Reading an antibody interface with a DUF2087 protein

How do you cover a surface where greasy side chains sit among charges of both signs? That is the problem posed by this site on a DUF2087 domain-containing protein from Cystobacterineae. Burying its leucines and valines can pay, but stripping water from the neighboring arginines and glutamates has a price. Every structure and outcome here is computed, and none is measured in an experiment.

The target sequence: MEPTVPTVSEKLSRYLDAEGRLKGWPSKRSDQLQALDYLAARLPAGVEWSERELNELLKSLHTFGDWALLRRDLYDARLLDRSLDGRRYWKVPRA

The starting antibody Fv: VH: QVQLVQSGAEVKKPGASVKVSCKASGYTSPFDLIHWVRQAPGQGLEWMGYIKLSSGRTKYNEKFKGKATMTSDTSASTAYMELSSLRSDDTAVYYCARWDTPLGVMAYWGQGTTVTVSS VL: DIVMTQSPSTLSASVGDRVTITCKASQSIGNELAWYQQKPGKAPKLLISDASRLESGVPSRFSGSGSGTEFTLTISSLQPDDFATYFCQQVYTLPLTFGQGTKLEIK

Here is the predicted structure of the unmutated complex.
């Protein structure tokens, strides 16, 4: 059996509070990508949100008040997608 | 202290319908998803679908399309699931469960509603 | 659909034993896996989220591990309260799917 890959939370523990919210934004891009994977895992599959709804969900997942950064970075990392008019967002399904 | 309270047990004849309710109390968000899960006697758990309370938007497991209809009353924080054209193999316990976004999982479960379909 | 396969289906064990239950996904789900405990006549109770994150109030003798396609639930020293049925669930994609369950029985 192949060795198990460490979970994202093990590599991110210094950036998480006791409730599992991101309490800081990593400076290294590789750590940022792991934080984004962690956030994407919290978003329910198959749900569409308005930008406002998604902002509220992101506010519940971090403590430093920058949901716009998180939304943009999730989109740029292709973990989040949106409609052509920008009014609806959804989690990118993994194949 | 989220609680989900479901309506009581139902006994129905084949061909009838039944509507199960699930009332959420405690801290809730209008963006909460209420999932429905079926467990036939002596069997495992089957996900039936969810409803988003704020909009009434639904997603169904294809297995239950045409059988189950999910609705909601946002002002009452209540989700409903109606099962139509009941057959004996619809006999099961039906659970509602609430998705918790910070945990990323169905964290809170109702007590279950037993639906028995017999002639 | 992602098929979740648990093994074994039934496990007989004694108080104090270490037990391991395995859950295999038919495709990678990252760490998006939960474990539940269910006692007769009761709703499932969440034990573990994110494959390995122990939920508040769950005894530390429970642990989870794995990522990708293979996951384990371990109880390090069985207590009488632990005899129940255990389910894994993937929360990676719709339809959400559960393993068939593992019934843990007293030997």
């Amino acid at each position: 059996m192949e060795p198990t890959v460490p979970t994202v939370s093990e590599k991110l523990s210094r950036y998480l509070d006791a409730e599992g919210r991101l309490k800081g934004w990593p400076s290294k891009r590789s750590d940022q990508l792991q934080a984004l994977d962690y956030l994407a895992a919290r978003l329910p599959a198959g749900v569409e949100w308005s930008e406002r709804e998604l902002n509220e969900l992101l506010k519940s997942l971090h403590t430093f008040g920058d949901w716009a950064l998180l939304r943009r970075d999730l989109y740029d990392a292709r973990l989040l997608d949106r409609s052509l008019d920008g009014r609806r967002y959804w989690k990118v399904p993994r194949a | 202290q989220v609680q989900l309270v479901q309506s009581g047990a139902e006994v129905k004849k084949p061909g009838a319908s039944v509507k199960v309710s699930c009332k959420a109390s405690g801290y809730t968000s209008p963006f909460d998803l209420i999932h429905w899960v079926r467990q036939a006697p002596g069997q495992g758990l089957e996900w039936m679908g969810y409803i988003k309370l704020s909009s009434g938007r639904t997603k169904y497991n294809e297995k239950f399309k045409g059988k189950a209809t999910m609705t909601s009353d946002t002002s009452a924080s209540t989700a409903y699931m109606e099962l139509s054209s009941l057959r004996s193999d619809d006999t099961a316990v039906y659970y509602c469960a609430r998705w918790d976004t910070p945990l990323g999982v169905m964290a809170y479960w109702g007590q279950g509603t037993t639906v028995t379909v017999s002639s | 659909d992602i098929v979740m396969t648990q093994s074994p289906s039934t496990l007989s064990a004694s108080v104090g034993d270490r037990v391991t239950i395995t859950c295999k996904a038919s495709q990678s789900i990252g760490n998006e896996l939960a474990w539940y405990q269910q006692k007769p006549g009761k709703a499932p109770k969440l034990l573990i989220s994110d494959a390995s994150r122990l939920e508040s109030g769950v005894p530390s003798r429970f642990s989870g591990s794995g990522s990708g396609t293979e996951f384990t639930l371990t109880i390090s020293s069985l207590q009488p309260d632990d005899f129940a049925t255990y389910f894994c669930q993937q929360v990676y994609t719709l339809p959400l799917t559960f393993g068939q369950g593992t019934k843990l029985e007293i030997k």

HC and LC mark the binder's heavy and light chains, each numbered sequentially rather than by an antibody convention. We compare each mutant with the parent, meaning the best design so far.

Can you tell me whether HC Pro102Leu improves affinity for the target?

Prediction: Yes, affinity improves greatly. In CDR-H3, proline only grazes target Arg42, Ser60 and Leu61. Leucine packs against target Arg21 and Leu61, while its backbone hydrogen-bonds to Arg42. The longer nonpolar side chain probably fills this space better. This mutant becomes the parent.

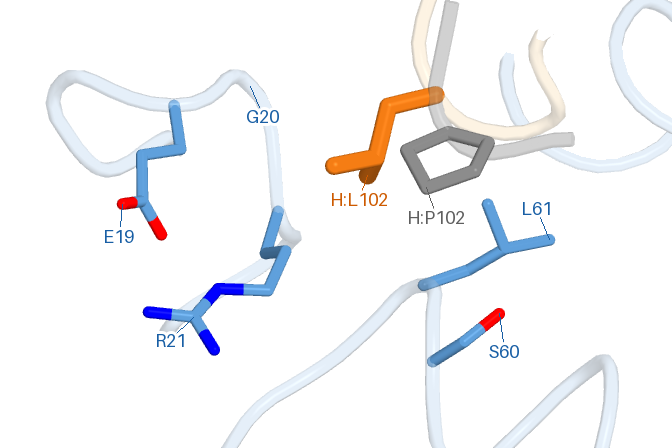
HC Pro102Leu, with the old side chain in gray, the new one in orange, and target residues including Arg21, Ser60 and Leu61 in blue. Each close-up shows one of several predicted models, with close polar atoms joined by dashes; some don't hold up in repeat predictions, and the text doesn't count them.

If we swap in HC Phe31Lys, does the binder hold on any differently?

Prediction: Yes, it loses much of its hold. This CDR-H1 phenylalanine rests on target Glu56 and Leu57, and a charged group may be a poor cover for that leucine. The mutant cannot be placed reliably on the target, so the explanation is tentative. We keep the parent.

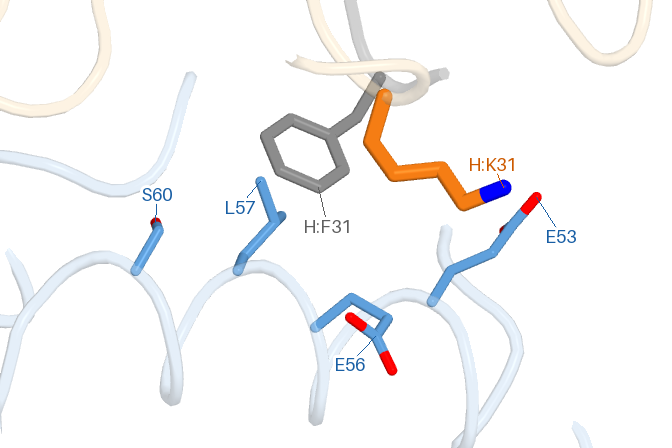
HC Phe31Lys near target Glu53, Glu56 and Leu57.

Could LC Gly30Ser cost the binder some of its grip?

Prediction: No, the grip tightens. Glycine in CDR-L1 has no lasting contact, whereas serine hydrogen-bonds to target Arg94. LC Asn31 and Glu32 also gain contacts with that arginine, suggesting that the loop settles around it. We carry the serine forward.

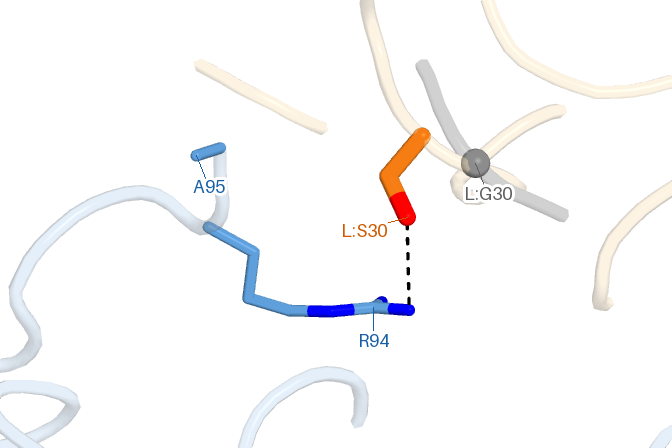
LC Gly30Ser beside target Arg94 and Ala95.

How is binding affected by LC Glu32Asp together with LC Ser52Ala?

Prediction: Negatively, and by a wide margin. Glutamate lies against target Ala41 and Arg94 and forms salt bridges with Lys91 and Arg94. Aspartate, one carbon shorter, keeps only the Arg94 bridge, and the LC Ser30 hydrogen bond also goes. The alanine gives up just a glancing touch on target Thr7. Lost reach is the likelier cause, though the replacements are not separated. Neither is kept.

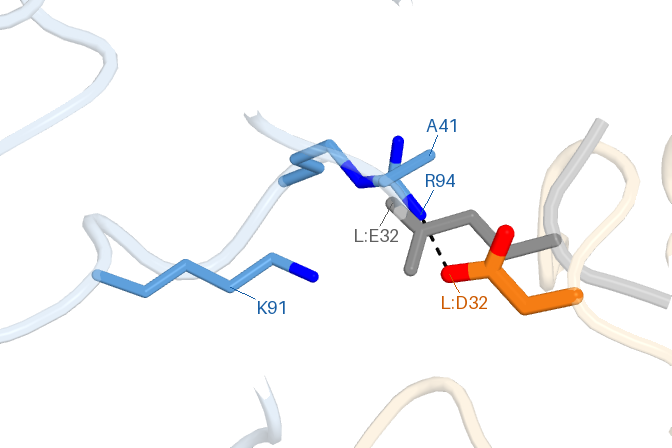
LC Glu32Asp with target Ala41, Lys91 and Arg94.

With HC Phe31Val and LC Asn31Phe, would you call binding increased, decreased or unchanged?

Prediction: Increased. The valine stays on target Leu57 and trades Glu56 for Pro44, while HC Pro30 now meets target Glu56 and Leu57. At LC position 31, a hydrogen bond to target Arg94 gives way to a ring lying against Val8, Asp37 and Ala41. Added nonpolar burial plausibly helps, but we cannot credit either replacement alone. Both enter the parent.

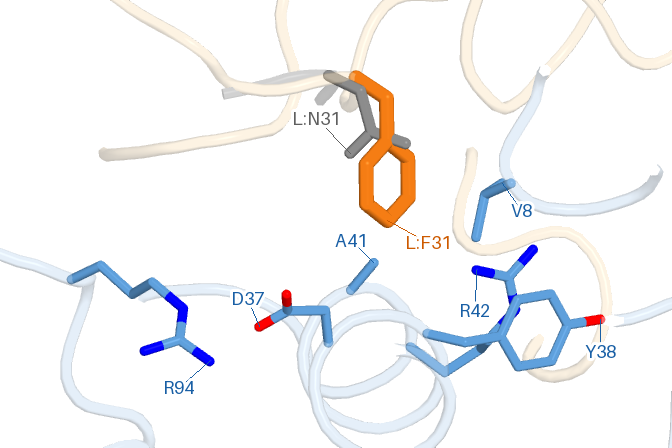
LC Asn31Phe among target Val8, Asp37, Ala41 and Arg94.

Would you say that LC Ile29Val improves affinity?

Prediction: No, affinity is about steady. Neither side chain makes a persistent contact with the target, so trimming a methyl group seems to matter little. Isoleucine stays.

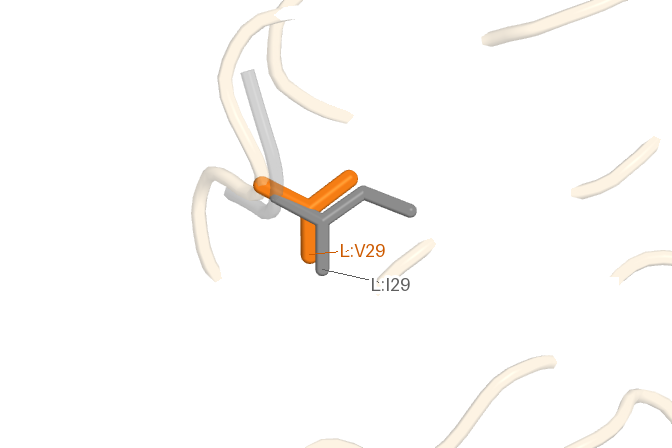
LC Ile29Val, with no target residue near enough to draw.

If we put in HC Thr101Asp, does the hold change?

Prediction: Not really; it is much as before. Threonine in CDR-H3 touches target Leu57 and Leu61, and aspartate retains only Leu57. Its contact with Leu61 appears dispensable. The parent stands.

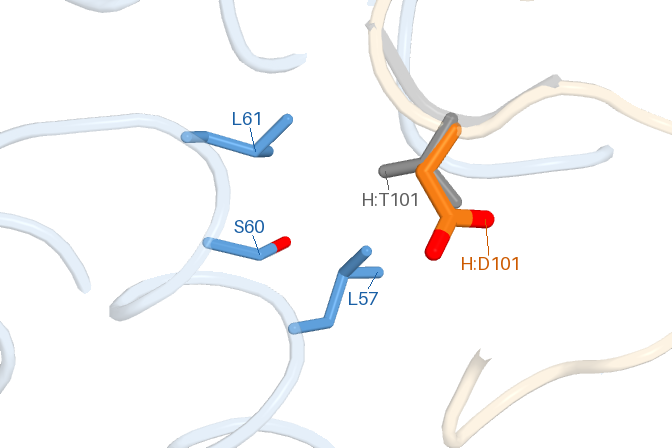
HC Thr101Asp next to target Leu57, Ser60 and Leu61.

Could HC Leu102Pro, LC Phe31Ile and LC Leu94Val together weaken the grip?

Prediction: Yes, the grip loosens sharply. Proline keeps the backbone hydrogen bond to target Arg42 but loses the packing on Arg21 and Leu61. Isoleucine does not engage the patch around target Val8 that the ring covers. Valine keeps target Ala45 and adds Gly46. The two packing losses are the natural suspects, and we keep none of these replacements.

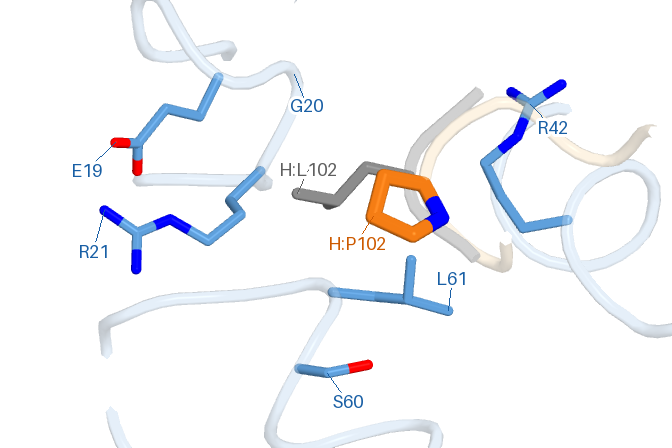
HC Leu102Pro facing target Arg21, Arg42 and Leu61.

How do HC Trp99Arg, LC Glu32Lys and LC Arg53Trp affect binding?

Prediction: Very negatively. No trustworthy bound arrangement emerges, so we can reason only from the parent. There, HC Trp99 covers target Pro44, LC Glu32 pairs with target Lys91, and LC Arg53 hydrogen-bonds to target Tyr38 and the Glu19 backbone. Lost packing, a reversed charge and lost hydrogen bonds could each contribute. The parent is retained.

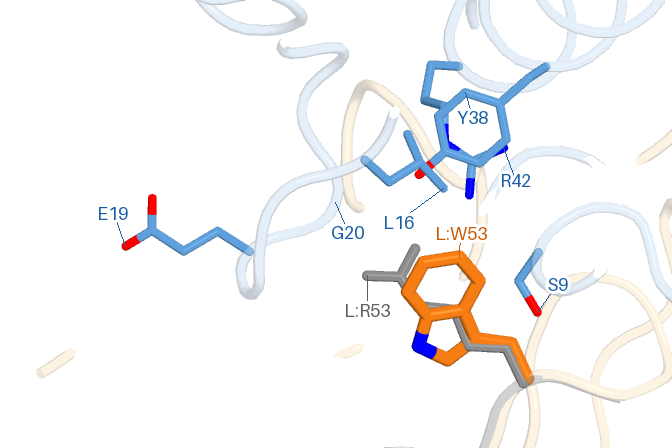
LC Arg53Trp, with the mutant laid onto the parent's pose, near target Glu19, Tyr38 and Arg42.

Is binding increased, decreased or unchanged by LC Val91Leu?

Prediction: Essentially unchanged. Neither residue at this CDR-L3 position steadily touches the target. HC Trp99 picks up a contact with target Arg42, without evident benefit. We stay with the parent.

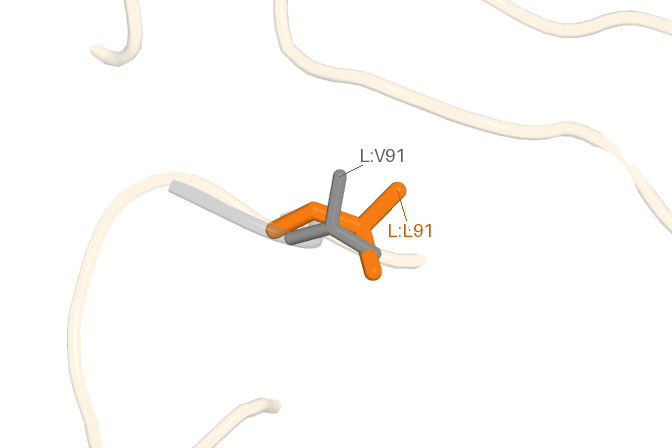
LC Val91Leu, with no target residue in drawing range.

Can you tell me whether LC Phe31Tyr raises affinity?

Prediction: No, affinity stays about level. Tyrosine still lies on target Val8 and Ala41, exchanging Asp37 for Pro6, so either ring seems to serve. The salt bridge from LC Glu32 to target Lys91 disappears at no clear net cost, which suggests it is not essential. Phenylalanine remains.

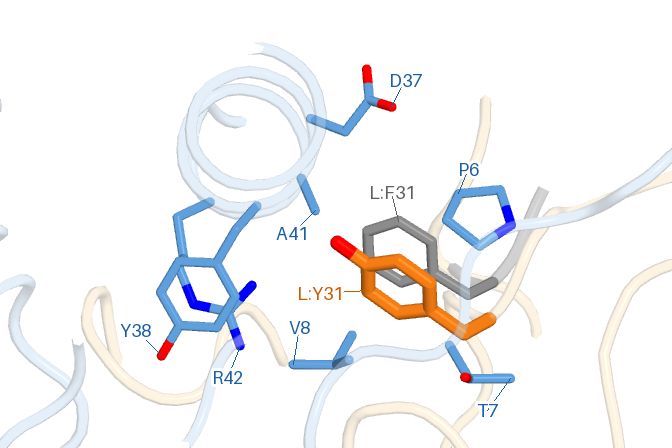
LC Phe31Tyr alongside target Pro6, Val8, Asp37 and Ala41.

If we swap in HC Leu102His, LC Thr93Leu and LC Leu94Ile, does the binder hold on differently?

Prediction: Yes, it loses hold. Histidine gains a hydrogen bond to the backbone of target Ser60 but gives up the packing against Arg21 and Leu61. LC Leu93 reaches target Pro93, and LC Ile94 touches target Ala45 and Gly46. A polar bond may not repay the lost nonpolar contact, although the LC replacements could share the blame. All three are set aside.

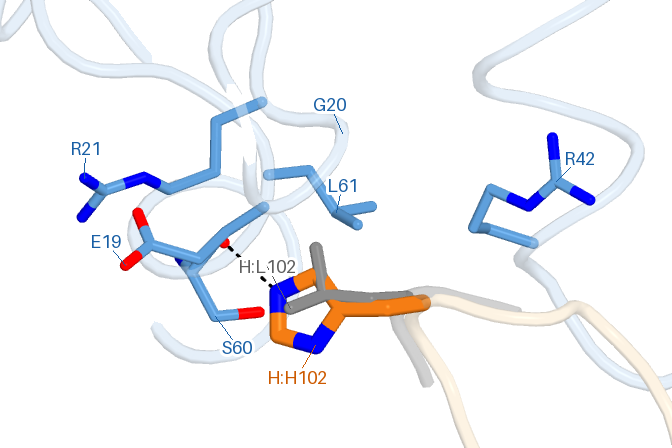
HC Leu102His with target Arg21, Arg42, Ser60 and Leu61.

Could HC Pro30Ile, HC Thr101Asp and LC Val91Leu cost some grip?

Prediction: No, the grip gets firmer. Isoleucine touches target Glu56 and Leu57 just as proline does, aspartate keeps Leu57 but not Leu61, and LC Leu91 has no steady contact. Elsewhere, HC Trp99 gains packing with target Arg42, and LC Tyr92 with target Arg94. The last two replacements are each neutral alone, which points to the isoleucine or to the combination; the contacts do not settle which. This mutant becomes the parent.

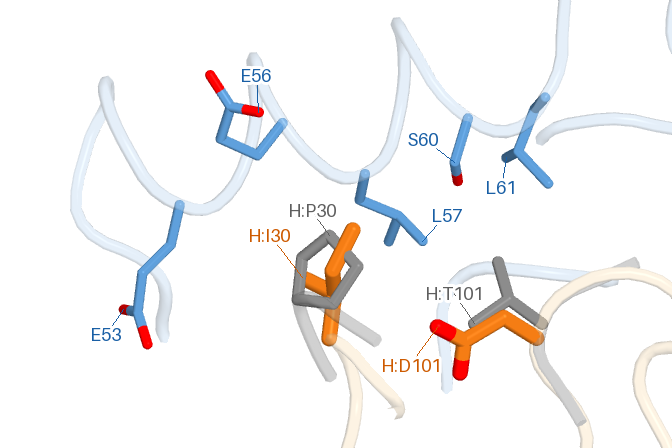
HC Pro30Ile and HC Thr101Asp near target Glu56, Leu57 and Leu61.

How is binding affected by HC Ile30Pro, HC Lys52Gln and HC Leu102Pro?

Prediction: Negatively. HC Pro30 keeps the same partners, but glutamine in CDR-H2 forfeits the salt bridge to target Glu53 and merely brushes Val47. HC Pro102 touches target Gly20 and Arg21 while leaving Leu61. Losing both a charge pair and the Leu61 contact may explain the decline, though no replacement is isolated here. We keep the parent.

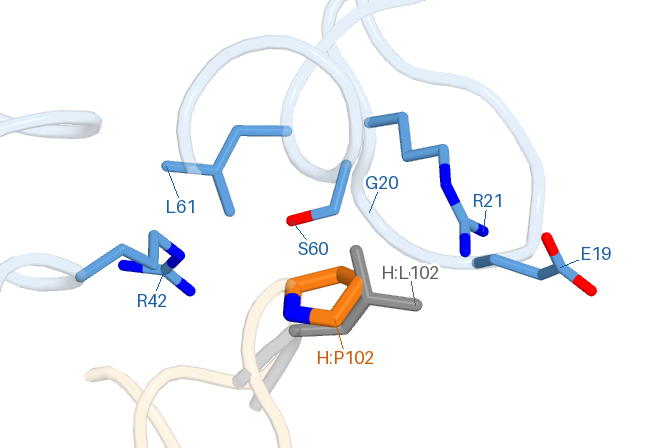
HC Leu102Pro beside target Gly20, Arg21, Arg42 and Leu61.

Does HC Gly104Arg leave binding increased, decreased or unchanged?

Prediction: Greatly decreased. Glycine only skims target Ala41 and Arg42. Arginine packs against target Arg42 and Leu61 and hydrogen-bonds to Ser60 and the Arg42 backbone, but it also sets its positive charge beside that of Arg42. The binder shifts, and HC Val31 and Leu33 come off target Pro44. Crowding and repulsion probably outweigh the new contacts, and glycine stays.

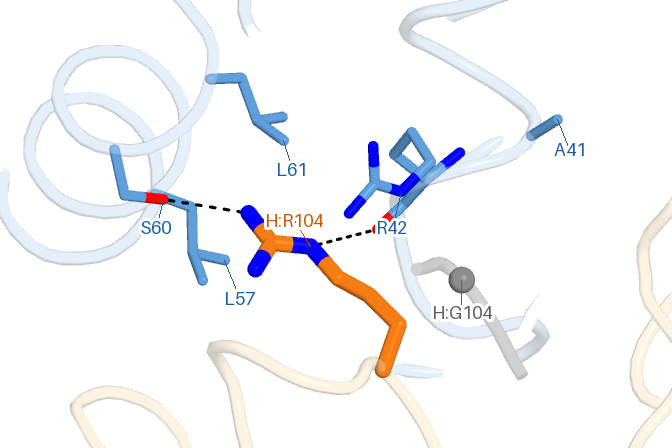
HC Gly104Arg among target Ala41, Arg42, Ser60 and Leu61.

Would you expect HC Trp99Val, HC Gly104Tyr and LC Leu94Met to improve affinity?

Prediction: No, affinity drops steeply. In the parent, the tryptophan rests on target Arg42 and Pro44, the glycine lies close to Ala41 and Arg42, and the leucine covers Ala45. Removing one large ring and adding another where space seems scarce could spoil the fit, but the mutant's placement is too uncertain to confirm this. The parent stands.

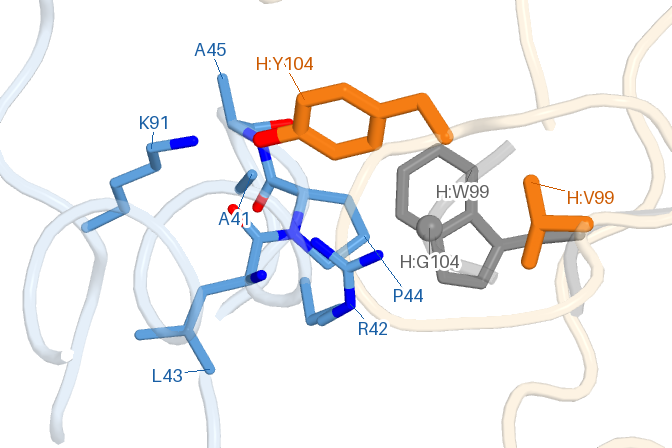
HC Gly104Tyr and HC Trp99Val, laid onto the parent's pose, near target Ala41, Arg42 and Pro44.

The best design of the series differs from the start by HC Pro30Ile, Phe31Val, Thr101Asp and Pro102Leu, and by LC Gly30Ser, Asn31Phe and Val91Leu. Its predicted binding is far better than that of the starting Fv, and its interface is modelled with confidence.

Its sequence: VH: QVQLVQSGAEVKKPGASVKVSCKASGYTSIVDLIHWVRQAPGQGLEWMGYIKLSSGRTKYNEKFKGKATMTSDTSASTAYMELSSLRSDDTAVYYCARWDDLLGVMAYWGQGTTVTVSS VL: DIVMTQSPSTLSASVGDRVTITCKASQSISFELAWYQQKPGKAPKLLISDASRLESGVPSRFSGSGSGTEFTLTISSLQPDDFATYFCQQLYTLPLTFGQGTKLEIK

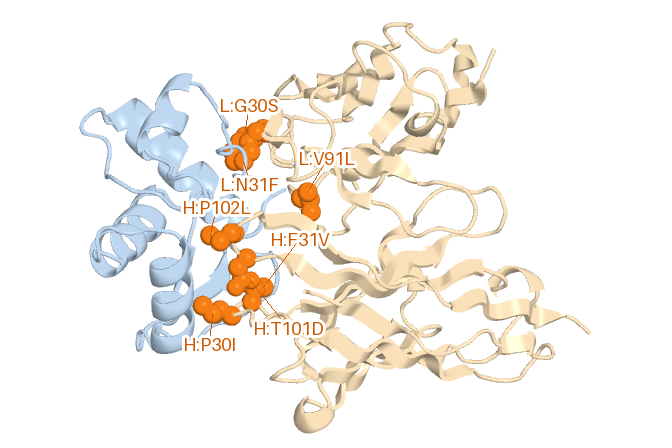
The whole final complex, with the target in pale blue, the binder in pale orange, and side chains that differ from the start as orange spheres.

So what does this target want from a binder? The predictions favor well-fitted nonpolar side chains, most clearly leucine at HC 102 against target Arg21 and Leu61. In the favored arrangement, HC Ile30, Val31, Leu33 and Trp99 together cover target Pro44, Val47 and Leu57, while phenylalanine or tyrosine at LC 31 lies on target Val8 and Ala41.

Around that packing, the favored designs match charges: HC Lys52 with target Glu53, HC Arg57 with target Glu48, LC Asp50 with target Arg42, and LC Glu32 with target Arg94. HC Tyr50 adds hydrogen bonds to the target backbone from Ala45 to Val47. None of these is tested by a lone replacement. Serine is preferred to glycine at LC 30, although its hydrogen bond does not persist in the best design.

The predictions disfavor lysine at HC 31, proline at HC 102 and a bulky, positive residue in place of HC Gly104. With less certainty, since the replacements come in groups, they also argue against histidine at HC 102, giving up HC Trp99, and shortening LC Glu32 or reversing its charge.